The target was an Arc family DNA-binding protein from Burkholderiaceae.

Target sequence: MANQDDFIKTALRLPRGLHGAIRDAAHGGGKSMNAEIIGRLQDSLRTEEVGSVLEQLKSREAELLDANRLQLEVMRGLVARADATLRAAGEALSKGAHDEANSRLLHEIAVLRDMVKATSPSKA

Starting minibinder sequence: MDDKEELKRKAEELLEFFDEVEEILSDGKVSPLDIVGIALDIYQLVVRLYFVVMRARRFRRRRRRRRR

Predicted complex (target, then binder):
Amino acid sequence: MANQDDFIKTALRLPRGLHGAIRDAAHGGGKSMNAEIIGRLQDSLRTEEVGSVLEQLKSREAELLDANRLQLEVMRGLVARADATLRAAGEALSKGAHDEANSRLLHEIAVLRDMVKATSPSKA
Amino acid sequence: MDDKEELKRKAEELLEFFDEVEEILSDGKVSPLDIVGIALDIYQLVVRLYFVVMRARRFRRRRRRRRR
């Protein structure tokens, strides 16, 4: 006849001190030594599982906060760059450097385009 | 959700404006007044985009005032 229920018999060699501590804990709780061991192993595995879920939640929260912070920093940089572009164009035109102003604006548009794309990543 | 949609729409509007203006500037027939106007339009569109982000953030934080 195979094992009863869903239990598997396993032989363990425990240090004498650990064996005594588990025996005393089981006795104080009104449990067999086997039940005490099983319960502690189950608690250990659940604690690890809960810790993993908490770590995942903390990681996702940090990612969301970091994304919001980065987006705002990109936006502030974008405004500052657009302001500098306007001032540079005005300065060049006040000096009659129209070709320089045109070329500068073309260059700045390429930079600003990349910055704008960073604020709204394409996710279909 | 609504703020994300508005941000995306404003960013697309700005990108489309960049494409149009880049073609005009590459042609090389723009006047100095047109150059200033284009730079000002870019600045205004960027500022509008910035305010969409700031409005969403300010609305979300309005309830965190700790007086009383």

All structures and binding outcomes described here came from computation, with no experimental measurement.

## Variant 1

With alanine in place of Val30 and phenylalanine in place of Ile38, the binder's predicted affinity rose above that of the starting design. In the loop between the binder's helices, Val30 had grazed target Asn102, whereas Ala30 made a backbone hydrogen bond to target His98. Phe38 met target Leu105 more lightly than Ile38 had. The new hydrogen bond may explain the gain, although neither swap was tested alone. Both were kept, and this variant became the reference, the best design so far.

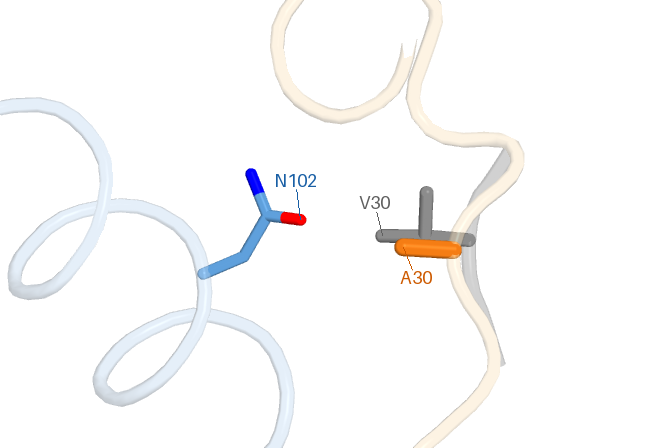
Alanine in place of Val30 near target Asn102, with old side chains in gray, new ones in orange and target residues in blue. Here and below, any dashes link polar atoms that lie close in one sampled model; the description keeps to bonds found in a majority of the models.

## Variant 2

Glycine in place of Leu7, tyrosine in place of Leu25, methionine in place of Phe38 and arginine in place of Leu49 lowered predicted affinity sharply. No reliable complex emerged, so the new contacts were unknown. In the reference, binder Leu25 lay against target Asn102, Leu105 and Leu106, and binder Leu49 against target Met75. Added bulk at the first site or charge at the second may have disrupted that packing.

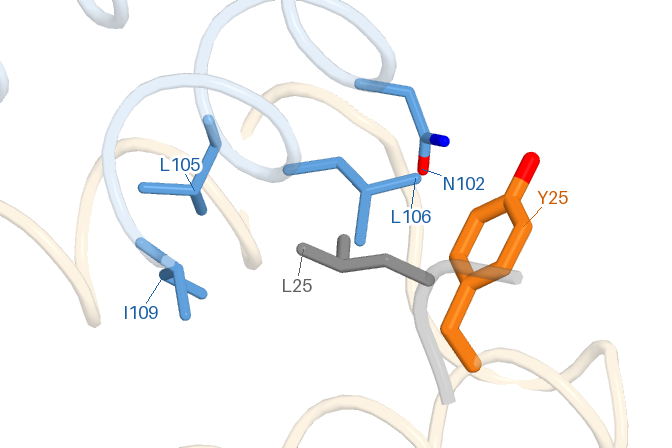
Tyrosine in place of Leu25, overlaid on the earlier design's pose, with target Asn102, Leu105, Leu106 and Ile109.

## Variant 3

The binder received glutamine in place of Glu22, histidine in place of Leu25 and valine in place of Ile35, and it ranked far worse. Its position on the target was uncertain. Glutamine could not preserve the salt bridge from Glu22 to target Arg113, and histidine made position 25 more polar. Valine shortened a side chain that had nestled among target Leu93, His98, Ala101 and Asn102. Any of these could have contributed.

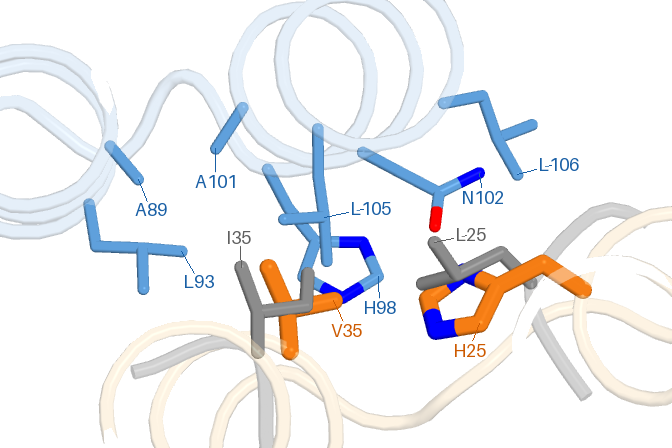
Valine in place of Ile35 and histidine in place of Leu25, near target Leu93, His98, Asn102 and Leu106.

## Variant 4

Glutamine in place of Phe18, isoleucine in place of Val21, threonine in place of Leu25 and leucine in place of Ser26 were together predicted to weaken binding greatly. The complex could not be modelled reliably. On the binder's first helix, Phe18 had covered target Ile109, Leu112, Arg113 and Val116, with Val21 also touching Ile109. Polar side chains at 18 and 25 plausibly suited this mostly hydrophobic face poorly.

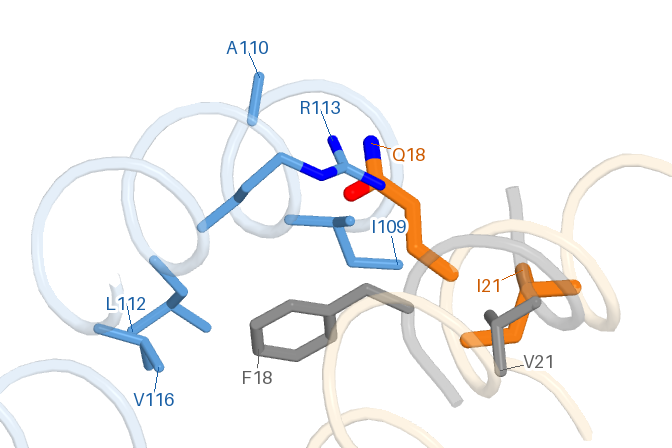
Glutamine in place of Phe18 and isoleucine in place of Val21, overlaid on the earlier pose, with target Ile109, Leu112, Arg113 and Val116.

## Variant 5

On the binder's second helix, phenylalanine in place of Tyr43 and isoleucine in place of both Val46 and Leu49 decreased predicted affinity. Phe43 still met target Ala82 and Asp83, and Ile49 still met target Met75. Ile46 retained target Leu78 and Val79 but lost Ala82, while binder Phe18 lost target Val116. These conservative swaps may together have loosened the fit.

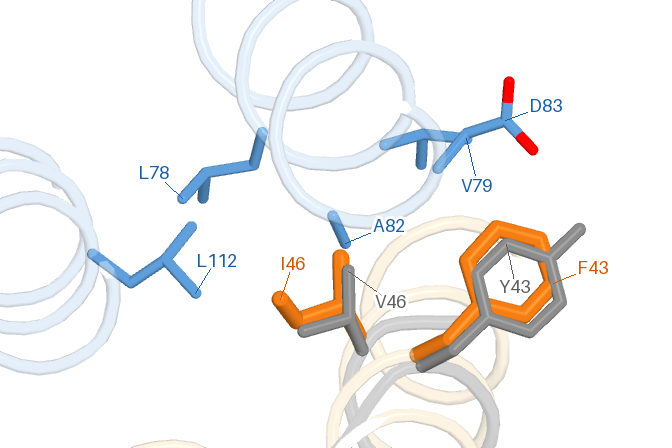
Isoleucine in place of Val46 and phenylalanine in place of Tyr43, with target Leu78, Val79, Ala82 and Asp83.

## Variant 6

Lysine in place of Ala11 and tyrosine in place of Arg57 left predicted affinity essentially unchanged. Binder Ala11 had only skimmed the target, whereas Lys11 lay against target Val116 and hydrogen-bonded to target Thr119. Position 57 traded target Leu72 for Asn68 and Arg69, and binder Val53 picked up Leu72. The added contacts brought no evident benefit, and neither swap was kept.

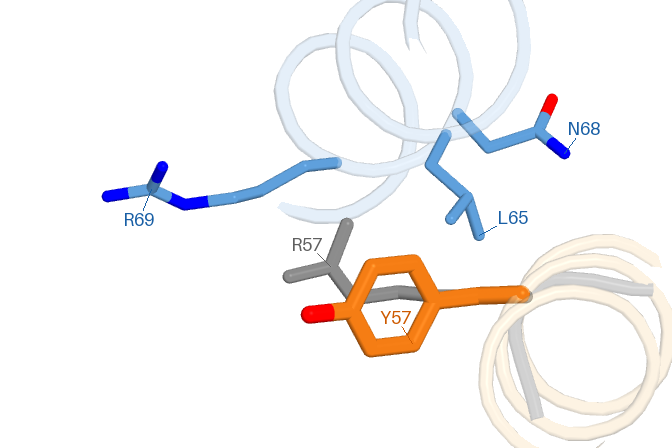
Tyrosine in place of Arg57, with the old binder overlaid on the new pose, near target Leu65, Asn68 and Arg69.

## Variant 7

This variant carried lysine in place of Met54, asparagine in place of Ala56, and tyrosine in place of both Arg57 and Arg64. Predicted affinity increased. Binder Tyr57 spanned target Leu65, Asn68, Arg69 and Leu72, and Tyr64 settled against target Glu61, Ala62 and Leu65, an area Arg64 had hardly reached. Lys54 maintained the contact with target Leu72, Asn56 brushed target Asn68, and binder Arg60 gained target Leu64 and Leu65.

The aromatic rings probably helped extend the interface along this leucine-rich helix, although Tyr57 had given no net gain in variant 6. All four swaps passed into the new reference.

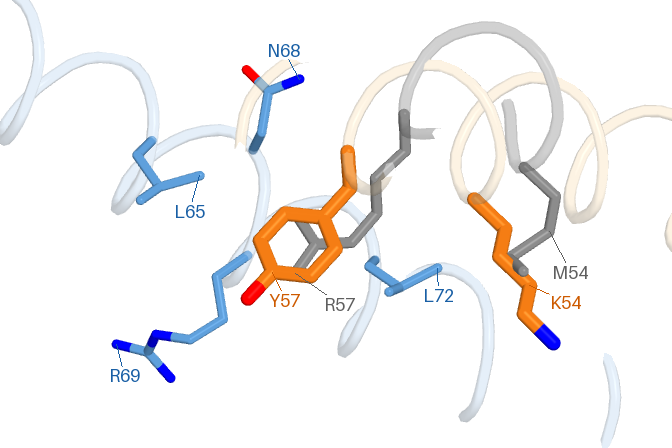
Tyrosine in place of Arg57 and lysine in place of Met54, with target Leu65, Asn68, Arg69 and Leu72.

## Variant 8

Asparagine in place of Leu7, methionine in place of Val36, tryptophan in place of Ala39 and tyrosine in place of Arg61 made predicted affinity fall steeply. Binder Ala39 had touched target Leu86, and Trp39 reached further, to Thr85, Leu105, Glu108 and Leu112. The other swaps largely preserved or extended their contacts. However, binder Val46 lost target Ala82, and binder Arg60 lost target Leu64 and Leu65. The bulky ring may have displaced the binder's second helix.

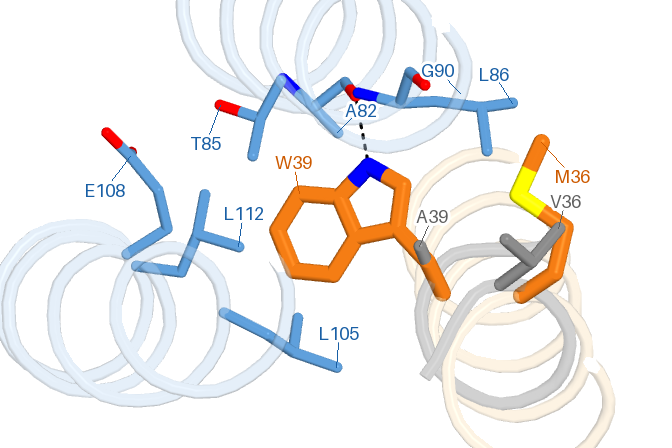
Tryptophan in place of Ala39 and methionine in place of Val36, with target Leu86, Gly90, Leu105 and Leu112.

## Variant 9

With alanine in place of Ile35 and tyrosine in place of Leu49, the binder ranked much worse. Ala35 gave up close packing with target Leu93, Ala101 and Asn102. Tyr49 reached beyond target Met75 to Leu78 and Val116 and hydrogen-bonded to Thr119 and Ser120. Meanwhile, the backbone hydrogen bond to target Asn102 shifted from binder Leu25 to Ala30, and binder Arg60 lost its leucine contacts. A gap at 35 or crowding at 49 may have outweighed the new bonds.

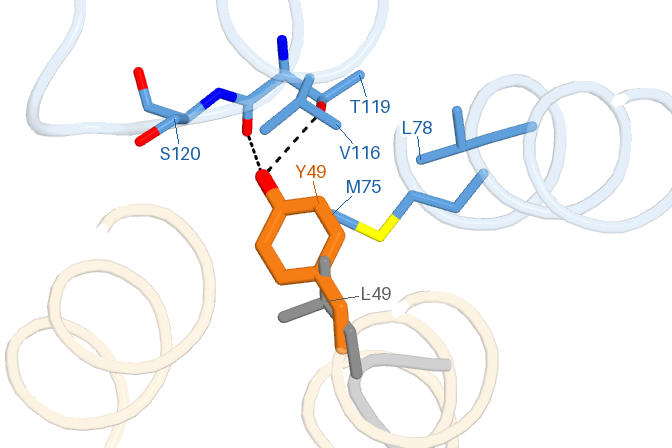
Tyrosine in place of Leu49, with target Met75, Leu78, Val116, Thr119 and Ser120.

## Variant 10

Predicted affinity was far lower with tryptophan in place of Phe18, threonine in place of Ile35, lysine in place of Phe38 and leucine in place of Val46. No dependable binding arrangement was found. The swaps enlarged the binder's ring beside target Ile109 and Leu112, added polarity near target Ala101 and Leu105, and reshaped the side chain facing target Leu78 and Val79. Their separate effects could not be resolved.

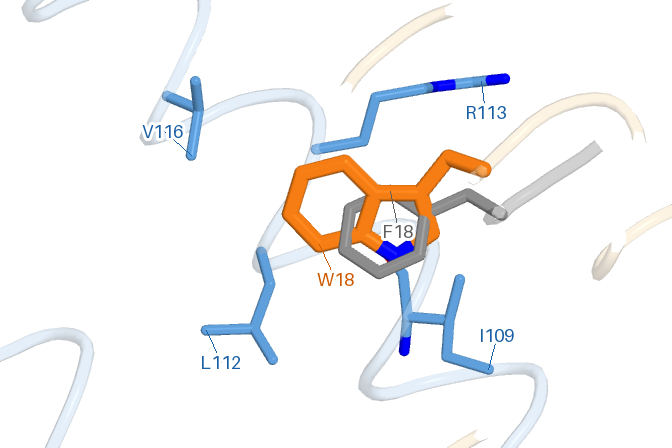
Tryptophan in place of Phe18, with target Ile109, Leu112, Arg113 and Val116.

## Variant 11

Isoleucine in place of both Val36 and Val46, histidine in place of Tyr64 and asparagine in place of Arg67 had little effect on predicted affinity. Position 36 moved from target Leu93 to Leu86 and Ala89. Ile46 kept valine's partners and added target Leu112, while His64 reproduced tyrosine's contacts. Asn67 lost the salt bridge to target Glu61, which was either dispensable or offset by other changes. The reference was retained.

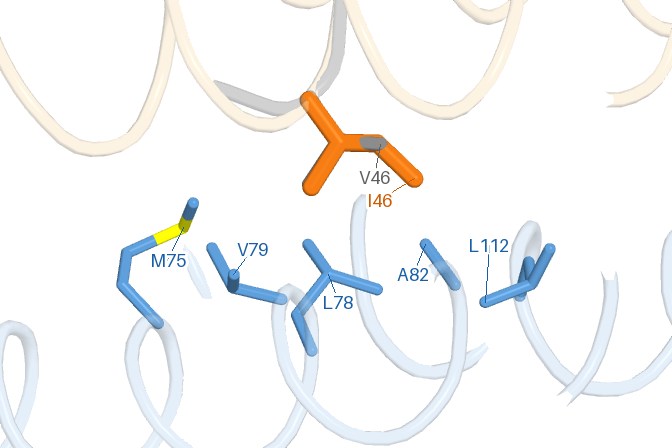
Isoleucine in place of Val46, with target Leu78, Val79, Ala82 and Leu112.

## Variant 12

The binder ranked about the same with lysine in place of Ser26, glycine in place of Pro32, phenylalanine in place of Tyr43 and asparagine in place of Arg67. Lys26 made closer contact with target Leu106, whereas Gly32 loosened proline's hold on target Leu93 and His98, and Asn67 had no stable partner. Phe43 stayed against target Ala82 and Asp83, suggesting that the tyrosine hydroxyl was not essential. None of the swaps was adopted.

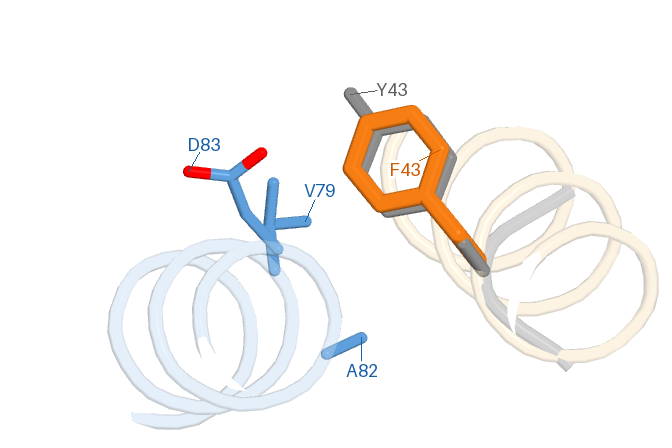
Phenylalanine in place of Tyr43, with target Val79, Ala82 and Asp83.

## Variant 13

Glycine in place of Pro32, lysine in place of Arg61 and leucine in place of Arg67 were predicted to strengthen binding. Gly32 exchanged proline's packing for a backbone hydrogen bond to target His98, which it had not made in variant 12. Binder Lys61 stayed against target Leu65. Leu67 rested on target Lys58 and Glu61, presumably along their aliphatic stems, and binder Arg60 took over the salt bridge to Glu61. The gain could not be assigned to one swap, and all three entered the new reference.

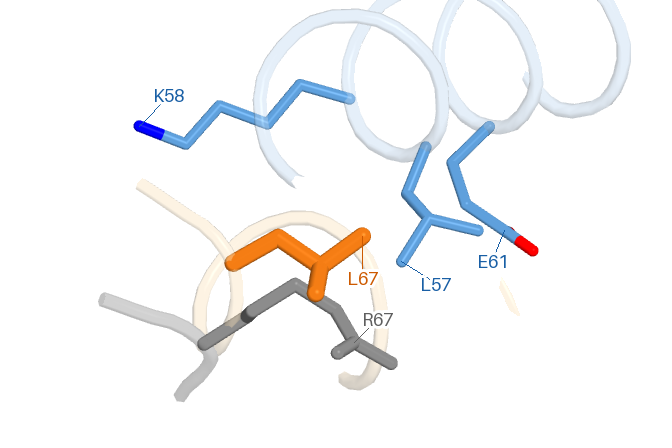
Leucine in place of Arg67, with target Leu57, Lys58 and Glu61.

## Variant 14

Predicted affinity held steady with lysine in place of Ala11 and isoleucine in place of Leu49. Binder Lys11 again met target Val116 and hydrogen-bonded to Thr119, and Ile49 preserved the contact with target Met75. Binder Phe38 drew closer to target Leu105, but binder Leu14 lost Val116. As in variant 6, the lysine's hydrogen bonding came with no net advantage, and the reference stood.

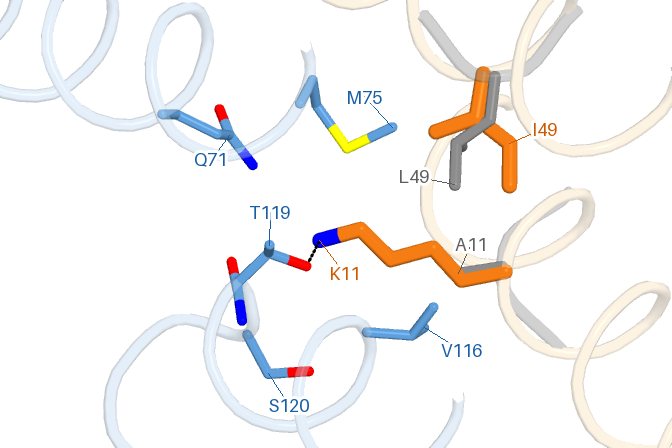
Lysine in place of Ala11 and isoleucine in place of Leu49, with target Met75, Val116 and Thr119.

## Variant 15

Threonine in place of Leu25, valine in place of Leu40, tryptophan in place of Val53 and valine in place of Lys54 decreased predicted affinity greatly. Thr25 kept the backbone hydrogen bond to target Asn102 but no longer packed against it or Leu105. Val40 retained target Leu86. Trp53 added target Asn68, yet binder positions 50 and 54 both lost target Leu72, and binder Val36 lost target Ala89 and Leu93. Reduced coverage at 25 and crowding at 53 were both plausible causes.

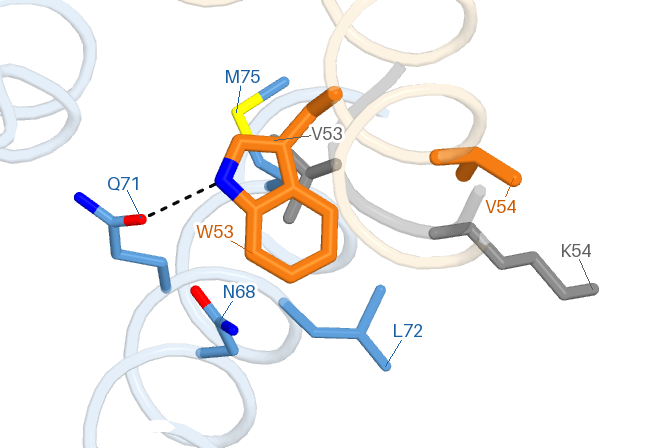
Tryptophan in place of Val53 and valine in place of Lys54, with target Asn68, Gln71, Leu72 and Met75.

## Variant 16

A variant with arginine in place of Ala39, phenylalanine in place of both Tyr43 and Tyr57, and asparagine in place of Val46 ranked far worse. It could not be placed on the target with confidence. Binder Ala39 had faced target Leu86, and binder Val46 had faced target Leu78, Val79 and Ala82. Charged or polar groups at these nonpolar sites seemed likelier causes than the removed hydroxyls.

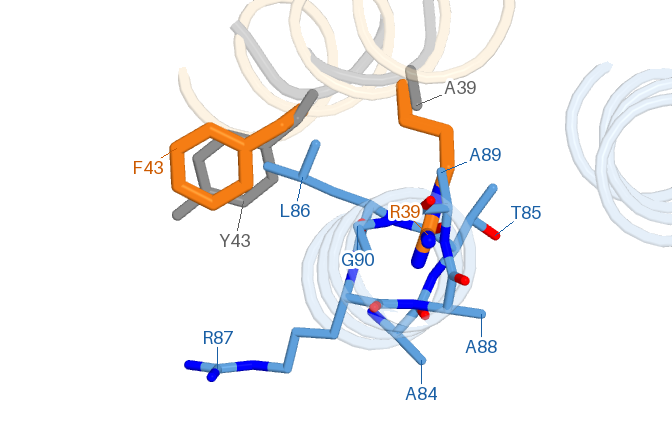
Arginine in place of Ala39 and phenylalanine in place of Tyr43, overlaid on the earlier pose, near target Thr85, Leu86 and Ala89.

## Variant 17

Lysine in place of Glu22, glutamine in place of Leu25, methionine in place of Ile35 and histidine in place of Arg68 caused a large fall in predicted affinity. The modelled complex was unreliable. Binder Lys22 reversed the charge that had paired with target Arg113, and positions 25 and 35 lost the branched side chains flanking target Asn102. Binder Arg68 had only grazed target Lys58 and probably mattered less.

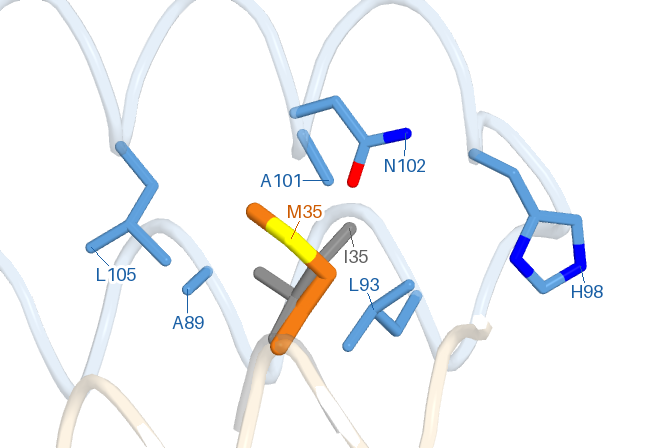
Methionine in place of Ile35, with target Leu93, His98, Ala101, Asn102 and Leu105.

## Variant 18

With leucine in place of Val21 and threonine in place of Tyr43, predicted affinity was lower. Binder Leu21 retained target Ile109, but Thr43 made only glancing contact with target Ala82, Asp83 and Leu86. Binder Ile35 gained target Leu93 and His98, while binder Val36 lost target Ala89. Loss of the ring at 43 was the likelier explanation, though it was not isolated.

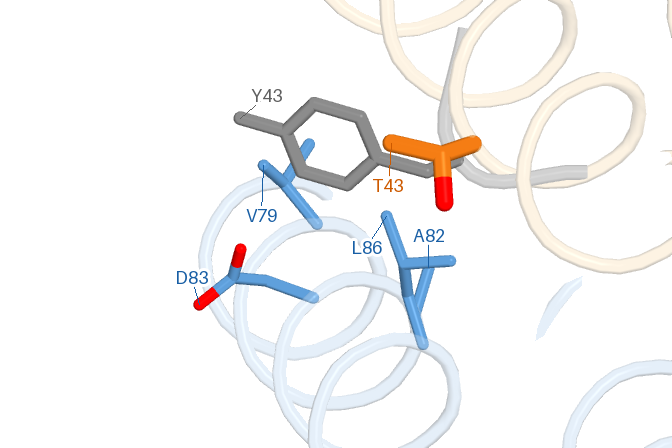
Threonine in place of Tyr43, with target Val79, Ala82, Asp83 and Leu86.

## Final design and target preferences

Variant 13 was the best overall and ranked far better than the starting design, with a confidently predicted interface. It combined the swaps of variants 1, 7 and 13.

Final sequence: MDDKEELKRKAEELLEFFDEVEEILSDGKASGLDIVGFALDIYQLVVRLYFVVKRNYRFRKRRYRRLR

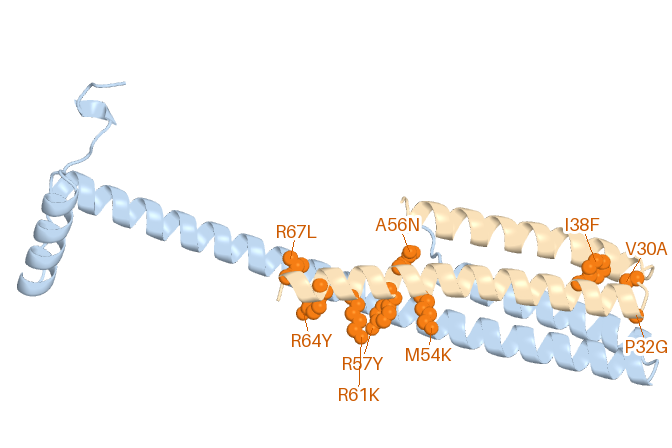
The final complex, with the target in pale blue, the binder in pale orange and side chains that differ from the start as orange spheres.

The predictions favored a long, largely hydrophobic interface, although the grouped swaps left each position's role an inference. On the binder's first helix, they favored Phe18 against target Ile109 and Leu112, Leu25 against target Leu105 and Leu106, and acidic residues at 19 and 22 paired with target Arg113. On the second, they favored Ile35 beside target Ala101 and Asn102, a small residue at 39 facing target Leu86, and an aromatic ring at 43 over target Ala82 and Asp83. Modest aliphatic side chains at 46, 49 and 53 suited the target surface from Leu72 to Ala82.

Predicted gains came from swaps around the binder's loop, with backbone hydrogen bonding to target His98, and along its C-terminal stretch. There, rings at 57 and 64 and leucine at 67 covered the target helix from Lys58 to Leu72, while Arg60 and Arg63 paired with target Glu61.

The predictions argued against replacing Phe18, Glu22, Leu25 or Ile35, against charged or strongly polar groups at 39, 46 or 49, and against large rings at 39, 49 or 53, even when those rings added contacts.